# Editing an antibody Fv against a helix-turn-helix regulator

The target was a helix-turn-helix transcriptional regulator from Acetobacteraceae.

Target sequence: MKQKAAETFTLPRVTHPLLVRAMDSALVDPGHASLTQAWHQAGMSERSFRRHFLNETGMTWQAWITQARLFHAATLLAEGQRVTDVSAEVGYASLSAFAKAFTHLLGQSPVRFRKSQESK

Starting Fv, numbered sequentially along each chain: VH: EVQLVESGGGVVQPGGSLRLSCAASGFTFSSYEMHWVRQAPGKGLEWVSVISSSGSSTYYADSVKGRFSISRDDSKNSLYLQMNSLRTEDTALYYCAKDDGDDYTKPKGGINGMDVWGQGTTVTVSS VL: QSVLTQPPSASGTPGQRVTISCSGSSSNIGFFSVNWYQQLPGTAPKLLIYSGKNRPSGVPDRFSGSKSGTSASLAISGLQSEDEADYYCAADDITGELVFGGGTKLTVL

Modelled complex:
């Protein structure tokens, strides 16, 4: 028996004012968020941003933004958007890579997830 | 045992060059940021430079920018400091140090700081 | 000329409590945790306090760190003769550089 990763995780938040700006900006459009934009928004160097973000959240920026993209994808699928459009919107170059990452985090394929939301 | 050993110090004239080395053992060298820190005779500690675990990012104190270059060779477990255009105020004992704060393999709450230091190598810049 | 400001010296008698101050700016101590390093005579520095208040294994709990605004403090309680050393505060800066204090020479009378 295995418990799906998406059911046991939440996306950690920061309270430090400089990190909040970077995090909030990334969550508006996770598919286009970049590390360079994040540390510019925070007003600190890449080194200071990476170290402080990891220290406060327990996650690397890369791991965090990857999860944010997949949660955003779940929202778009629940709104009825096509899986191929959602994959591109959240920044995946390959539909198969998107499907694997989504299934790993959310516990079911994008197609199955979208279908489960259609009765709403 | 975790150990850092510096070498390559010596006496050089102003305007000269030296290359310092730091040999690491007892830990996964490629996982950590590495620093150079110096101490002039009878003076305090002065941070010189840091290199990220991947080697992709380097930072320097203003006093050495453009003259010093930090590098690493993970296949040799070695850290380097190329020092050019040396000045008398660069005279110091040069330490290398391991910074545990860049170890993504540990749970949150690992040590964040220079937790292992070498014994230093002496650089003297004089006429 | 150090970026962080410490008193150049401090003193106390055995058993007493001593504090060492460290003053910085918003770009360093104001945003980042402070580390403290101890340097015994003729030796390399040793990490004493990291992330403001944590002690590495082997550091006695009579050493403690605190921070308020752009300032930090190291407290040493139950002062012992082996505590006679130089003490340095350090912090990351928003530039990605690391900055030290000028050091405090602690004398145990």
């Amino acid at each position: 028996m295995k418990q799906k990763a998406a059911e046991t995780f939440t996306l950690p938040r920061v309270t430090h004012p400089l990190l909040v700006r970077a995090m909030d900006s990334a969550l508006v459009d996770p598919g286009h968020a970049s590390l360079t934009q994040a540390w510019h928004q925070a007003g600190m160097s890449e080194r200071s941003f990476r170290r402080h973000f990891l220290n406060e959240t327990g996650m690397t920026w890369q791991a965090w933004i990857t999860q944010a993209r997949l949660f955003h994808a779940a929202t778009l699928l629940a709104e009825g958007q096509r899986v191929t459009d959602v994959s591109a919107e959240v920044g995946y170059a390959s539909l198969s890579a998107f499907a694997k990452a989504f299934t790993h985090l959310l516990g079911q394929s994008p197609v199955r997830f979208r279908k489960s939301q259609e009765s709403k | 045992e975790v150990q850092l050993v510096e070498s390559g110090g010596g006496v050089v004239q102003p305007g000269g060059s030296l290359r310092l080395s730091c040999a690491a053992s007892g830990f996964t060298f490629s996982s950590y940021e590495m620093h150079w820190v110096r101490q002039a005779p009878g003076k305090g500690l002065e941070w010189v430079s840091v290199i990220s675990s991947s080697g992709s990012s380097t930072y320097y104190a203003d006093s050495v920018k453009g003259r010093f270059s930090i590098s690493r060779d993970d296949s040799k477990n070695s850290l380097y400091l190329q020092m050019n255009s040396l000045r008398t105020e660069d005279t110091a004992l040069y330490y290398c140090a391991k910074d545990d704060g860049d170890d993504y393999t540990k749970p949150k709450g690992g040590i964040n700081g220079m937790d292992v230091w070498g014994q230093g190598t002496t650089v003297t810049v004089s006429s | 000329q150090s970026v962080l400001t410490q008193p150049p010296s401090a003193s106390g008698t055995p058993g007493q409590r001593v504090t060492i101050s460290c003053s910085g700016s918003s770009s360093n101590i104001g945003f980042f945790s402070v580390n403290w390093y101890q340097q015994l005579p003729g030796t390399a520095p040793k990490l004493l306090i990291y992330s403001g208040k944590n002690r590495p294994s082997g550091v006695p709990d009579r050493f403690s760190g605190s921070k308020s605004g752009t300032s930090a403090s190291l407290a040493i309680s139950g002062l012992q003769s082996e505590d006679e050393a130089d003490y340095y505060c350090a912090a990351d800066d928003i530039t990605g550089e690391l900055v030290f204090g000028g050091g405090t020479k602690l004398t145990v009378l």

All structures and binding outcomes described here were predicted by computation, not measured.

## Trial 1: VH K106L, VL F31A and VL I94T

VH Lys106 had no lasting contact with the target. VL Phe31 lay against target His16 and Leu18, while VL Ile94 rested on target Met44 and hydrogen-bonded to Ser45, backbone to backbone.

Predicted affinity fell, and the starting design remained the baseline. VL Thr94 preserved its predecessor's contacts, but VL Ala31 kept only a backbone hydrogen bond to His16. Lost packing may have contributed, although the edits were not separated.

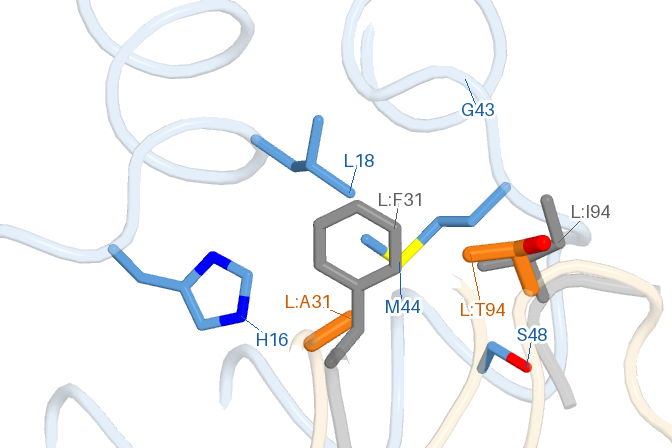
VL I94T and F31A near target His16, Leu18 and Met44, with old side chains gray, new ones orange and target residues blue. Throughout, dashed lines are the polar contacts of just the one model drawn; the text goes by what most predictions agree on, which may be fewer bonds.

## Trial 2: VH G101Y, D103E and P107K

All three edits lay in CDR-H3, where Gly101 only grazed target Arg51, and Asp103 and Pro107 had no regular partners.

Predicted affinity rose, and this variant became the baseline. VH Tyr101 lay across target Arg50, Arg51 and Leu54 and hydrogen-bonded to the Arg50 backbone. VH Glu103 formed a salt bridge with Arg50 and touched Leu54 and Thr60. VH Lys107 stayed free, but its neighbour Lys108 now met target Glu56. The ring probably covered surface that glycine left bare, while the longer acid could reach the arginine.

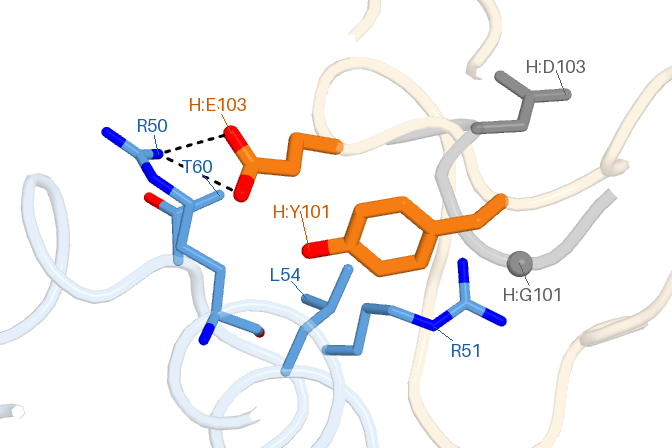
VH G101Y and D103E with target Arg50, Arg51, Leu54 and Thr60.

## Trial 3: VH K108N, VH G109V and VL I94H

VH Lys108 leaned on target Glu56, VH Gly109 brushed Asn55, and VL Ile94 engaged Met44 and Ser45.

The variant fell in predicted affinity and was dropped. VL His94 retained its partners, whereas VH Asn108 merely skimmed target Gly58 and VH Val109 made no persistent contact. A loosened CDR-H3 was one plausible cause.

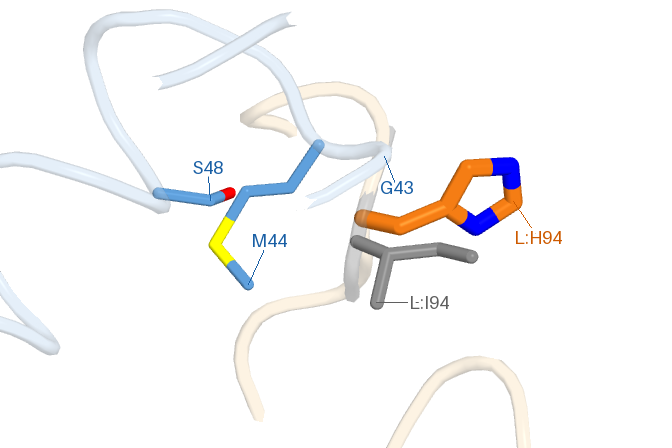
VL I94H with target Gly43, Met44 and Ser48.

## Trial 4: VL S33P and I94T

Ser33 in CDR-L1 had no stable partner, while Ile94 in CDR-L3 sat against target Met44.

Predicted affinity was essentially unchanged, so the baseline stood. VL Pro33 packed against target His52, and VL Thr94 kept the Ser45 backbone bond but lost Met44. The gain and loss may have cancelled.

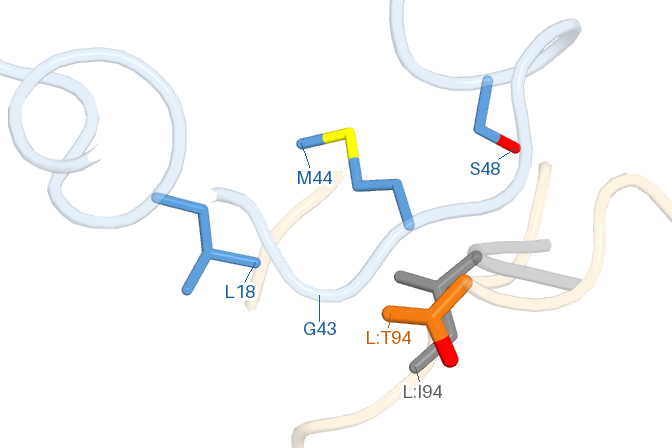
VL I94T with target Leu18, Gly43, Met44 and Ser48.

## Trial 5: VL F31Y, S33A and G96R

VL Phe31 covered target His16 and Leu18, VL Ser33 was unengaged, and the VL Gly96 backbone hydrogen-bonded to target Ser45 and Arg47.

Predicted affinity held about level, and the edits were not kept. VL Tyr31 added contact with target Pro17 and a backbone bond to His16, while VL Ala33 and Arg96 found no steady partners. VL Asp92 lost its salt bridges to target Arg47 and Arg51, and VL Asp93 its bond to Ser48, but VL Glu97 picked up Ser45 and Arg47. The new contacts apparently compensated for the old.

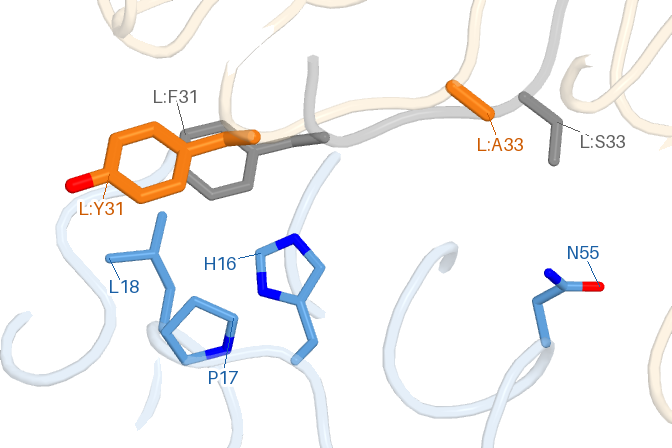
VL F31Y and S33A with target His16, Pro17, Leu18 and Asn55.

## Trial 6: VH D99S, VH K108F and VL I94Y

VH Asp99 formed salt bridges with target Arg47 and Arg51, VH Lys108 touched Glu56, and VL Ile94 held Met44 and Ser45.

Predicted affinity fell sharply, leaving the baseline in place. The variant could not be placed reliably on the target, so its contacts were unknown. Removing an acid from the arginine pair was a reasonable, though unproven, explanation.

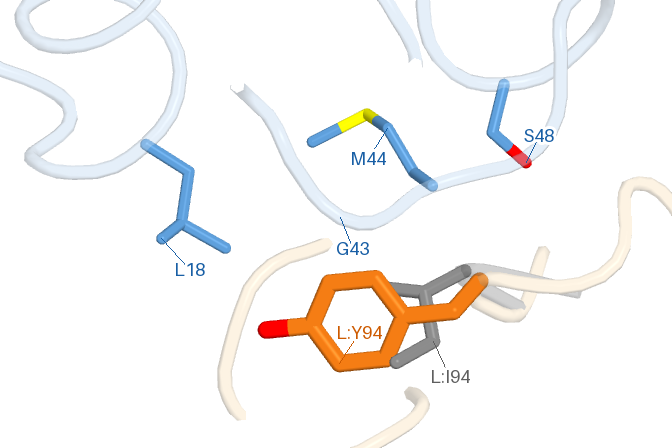
VL I94Y with target Leu18, Gly43, Met44 and Ser48.

## Trial 7: VH Y101N and VL I94Y

VH Tyr101 spanned target Arg50, Arg51 and Leu54, and VL Ile94 adjoined Met44 and Ser45.

A fall in predicted affinity ruled out the pair. VL Tyr94 preserved the isoleucine's contacts, but VH Asn101 touched only Arg51, and VH Glu33 no longer packed against Arg47. New hydrogen bonds, from VL Ser33 to target Asn55 and from the VL Thr95 backbone to Ser45, seemingly could not replace the ring.

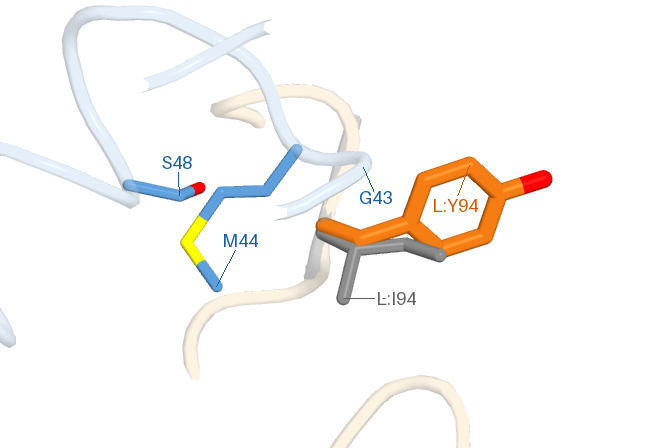
VL I94Y with target Gly43, Met44 and Ser48.

## Trial 8: VH D99E, Y101S and D102E

VH Asp99 paired with target Arg47 and Arg51, VH Tyr101 covered the patch around Arg50, and VH Asp102 scarcely reached Leu54.

The baseline was retained because predicted affinity fell. VH Glu99 bridged only to Arg51, VH Ser101 and Glu102 had no lasting contacts, and VH Lys108 left Glu56. Serine was probably too small for the patch, and the longer acid at 99 may have fitted the arginine pair less well.

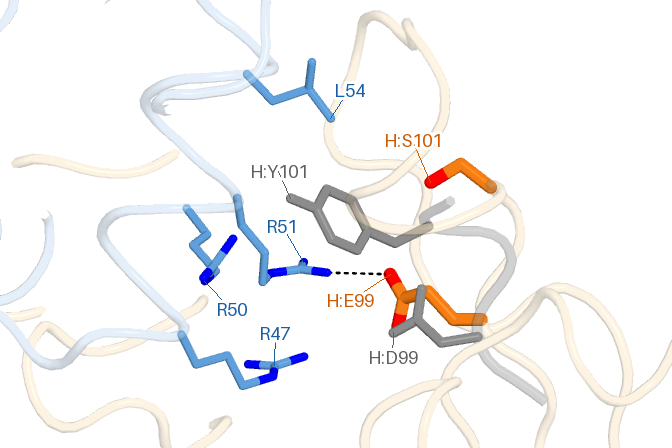
VH D99E and Y101S with target Arg47, Arg50, Arg51 and Leu54.

## Trial 9: VL D93Y and T95L

In CDR-L3, the Asp93 backbone hydrogen-bonded to target Ser48, and Thr95 lightly touched target Ser45.

Predicted affinity fell, and neither edit was carried forward. VL Tyr93 kept the backbone bond, and VL Leu95 grazed Ser45 and Ser48. These nearly unchanged contacts did not explain the result.

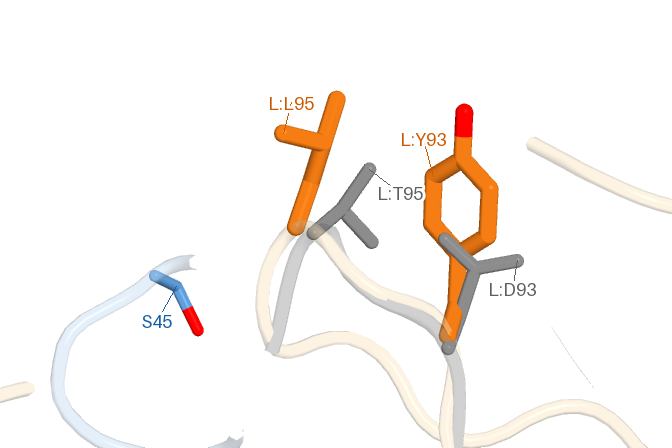
VL D93Y and T95L with target Ser45.

## Trial 10: VH Y101N, VH E103D and VL I94Y

VH Tyr101 and Glu103 both engaged target Arg50 and Leu54, while VL Ile94 met Met44 and Ser45.

With these edits predicted affinity fell, so the baseline stayed. VL Tyr94 again kept its partners, but VH Asn101 and Asp103 disengaged, and VH Lys108 lost Glu56. The CDR-H3 losses likely outweighed new contacts from VL Phe31 to target Pro17 and from VL Thr95 to Ser45.

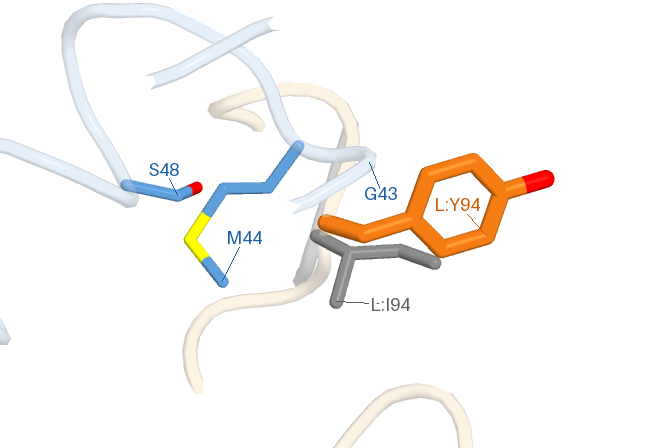
VL I94Y with target Gly43, Met44 and Ser48.

## Trial 11: VH Y101P, E103D and N112D

VH Tyr101 bonded to the backbone of target Arg50, VH Glu103 paired with its side chain, and VH Asn112 hydrogen-bonded to Arg51.

Predicted affinity fell steeply, and the variant was discarded. No trustworthy binding geometry emerged. Proline may have distorted the loop as well as removing the aromatic surface, but its share of the loss was unknown.

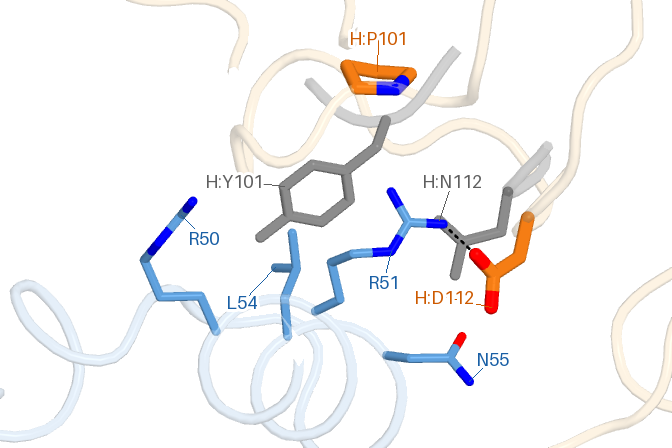
VH Y101P and N112D with target Arg50, Arg51, Leu54 and Asn55.

## Trial 12: VH Y101R, VL F31Y and VL D92S

VH Tyr101 lay over target Arg50, Arg51 and Leu54, VL Phe31 touched His16 and Leu18, and VL Asp92 formed salt bridges with Arg47 and Arg51.

The fall in predicted affinity was large, and the baseline stood. The modelled complex was too uncertain to assign contacts. Adding a positive charge while removing a negative one probably suited this arginine-rich surface poorly.

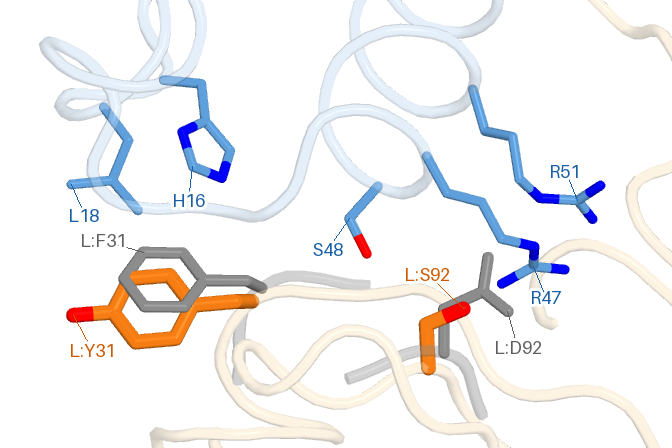
VL F31Y and D92S, laid onto the baseline's pose, with target His16, Leu18, Arg47, Ser48 and Arg51.

## Trial 13: VL F31A and S33P

In CDR-L1, Phe31 rested on target His16 and Leu18, while Ser33 lacked a consistent contact.

Predicted affinity rose, and both edits entered the baseline. VL Ala31 traded ring packing for a backbone hydrogen bond to His16, and VL Pro33 only brushed target His52 and Asn55. These sparse contacts did not clearly explain the gain, though proline may have steadied the loop. Each edit had appeared earlier without a gain, both times in a set containing VL I94T, so context seemed to matter.

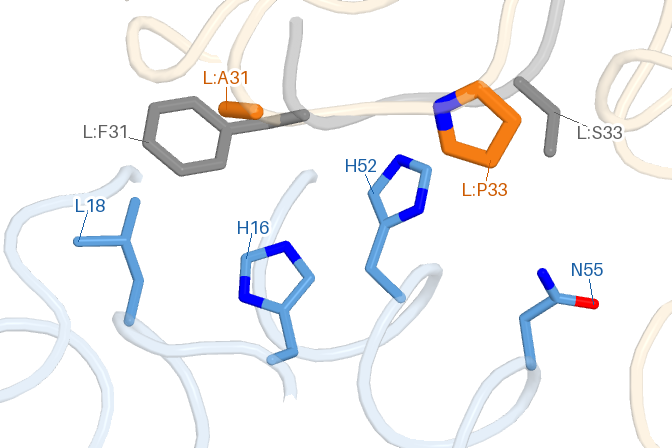
VL F31A and S33P with target His16, Leu18, His52 and Asn55.

## Trial 14: VH Y101H and VL F32S

VH Tyr101 covered target Arg50, Arg51 and Leu54, and VL Phe32 nestled against Met44, Ser48 and His52.

Predicted affinity fell far below the new baseline, which was kept. VH His101 still touched Arg51 and Leu54 but lost Arg50, and VL Ser32 hardly reached His52. VL Asp92 lost its hydrogen bond to His52, although new VL backbone bonds formed with target His52 and Ser45. Shrinking both aromatic side chains probably removed too much packing.

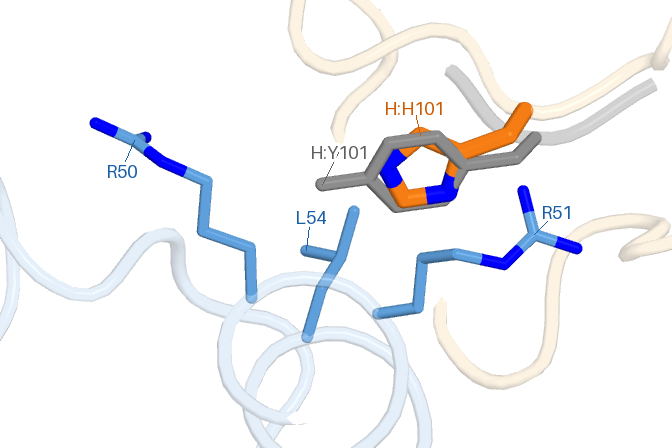
VH Y101H with target Arg50, Arg51 and Leu54.

## The resulting design

The best design came from trial 13 and carried VH G101Y, D103E and P107K with VL F31A and S33P. Its predicted affinity was far above that of the start, and its interface was modelled with moderate confidence.

Final sequence: VH: EVQLVESGGGVVQPGGSLRLSCAASGFTFSSYEMHWVRQAPGKGLEWVSVISSSGSSTYYADSVKGRFSISRDDSKNSLYLQMNSLRTEDTALYYCAKDDYDEYTKKKGGINGMDVWGQGTTVTVSS VL: QSVLTQPPSASGTPGQRVTISCSGSSSNIGAFPVNWYQQLPGTAPKLLIYSGKNRPSGVPDRFSGSKSGTSASLAISGLQSEDEADYYCAADDITGELVFGGGTKLTVL

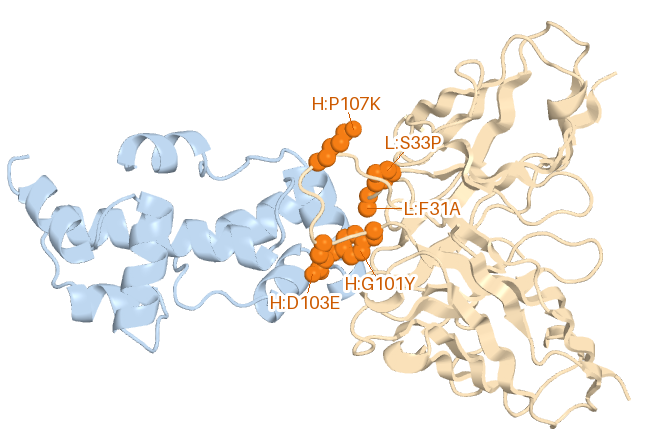
The final complex, with the target pale blue, the binder pale orange and side chains that differ from the start as orange spheres.

## What the target wants from a binder

The predictions favored acids facing the target's arginines: VH Glu33, VH Asp99 and VL Asp92 around Arg47 and Arg51, and the longer reach of glutamate at VH 103 for Arg50. They also favored large aromatic rings, with VH Tyr101 across Arg50, Arg51 and Leu54, and VL Phe32 against Met44, Ser48 and His52. VH Val50 and Tyr59, never edited, supplied packing against Arg47.

Backbone hydrogen bonds completed the site, joining VL 93, 94 and 96 to target Ser45, Arg47 and Ser48, and VH Gly109 and Gly110 to Asn55. Alanine at VL 31 and proline at VL 33 were favored as a pair, and no variant replacing VL Ile94 improved on its baseline.

The predictions disfavored variants that removed an acid at VH 99 or VL 92, shrank VL Phe32, or replaced VH Tyr101 with a smaller residue, proline or arginine. Because edits always came in groups, each single-position preference remained an inference.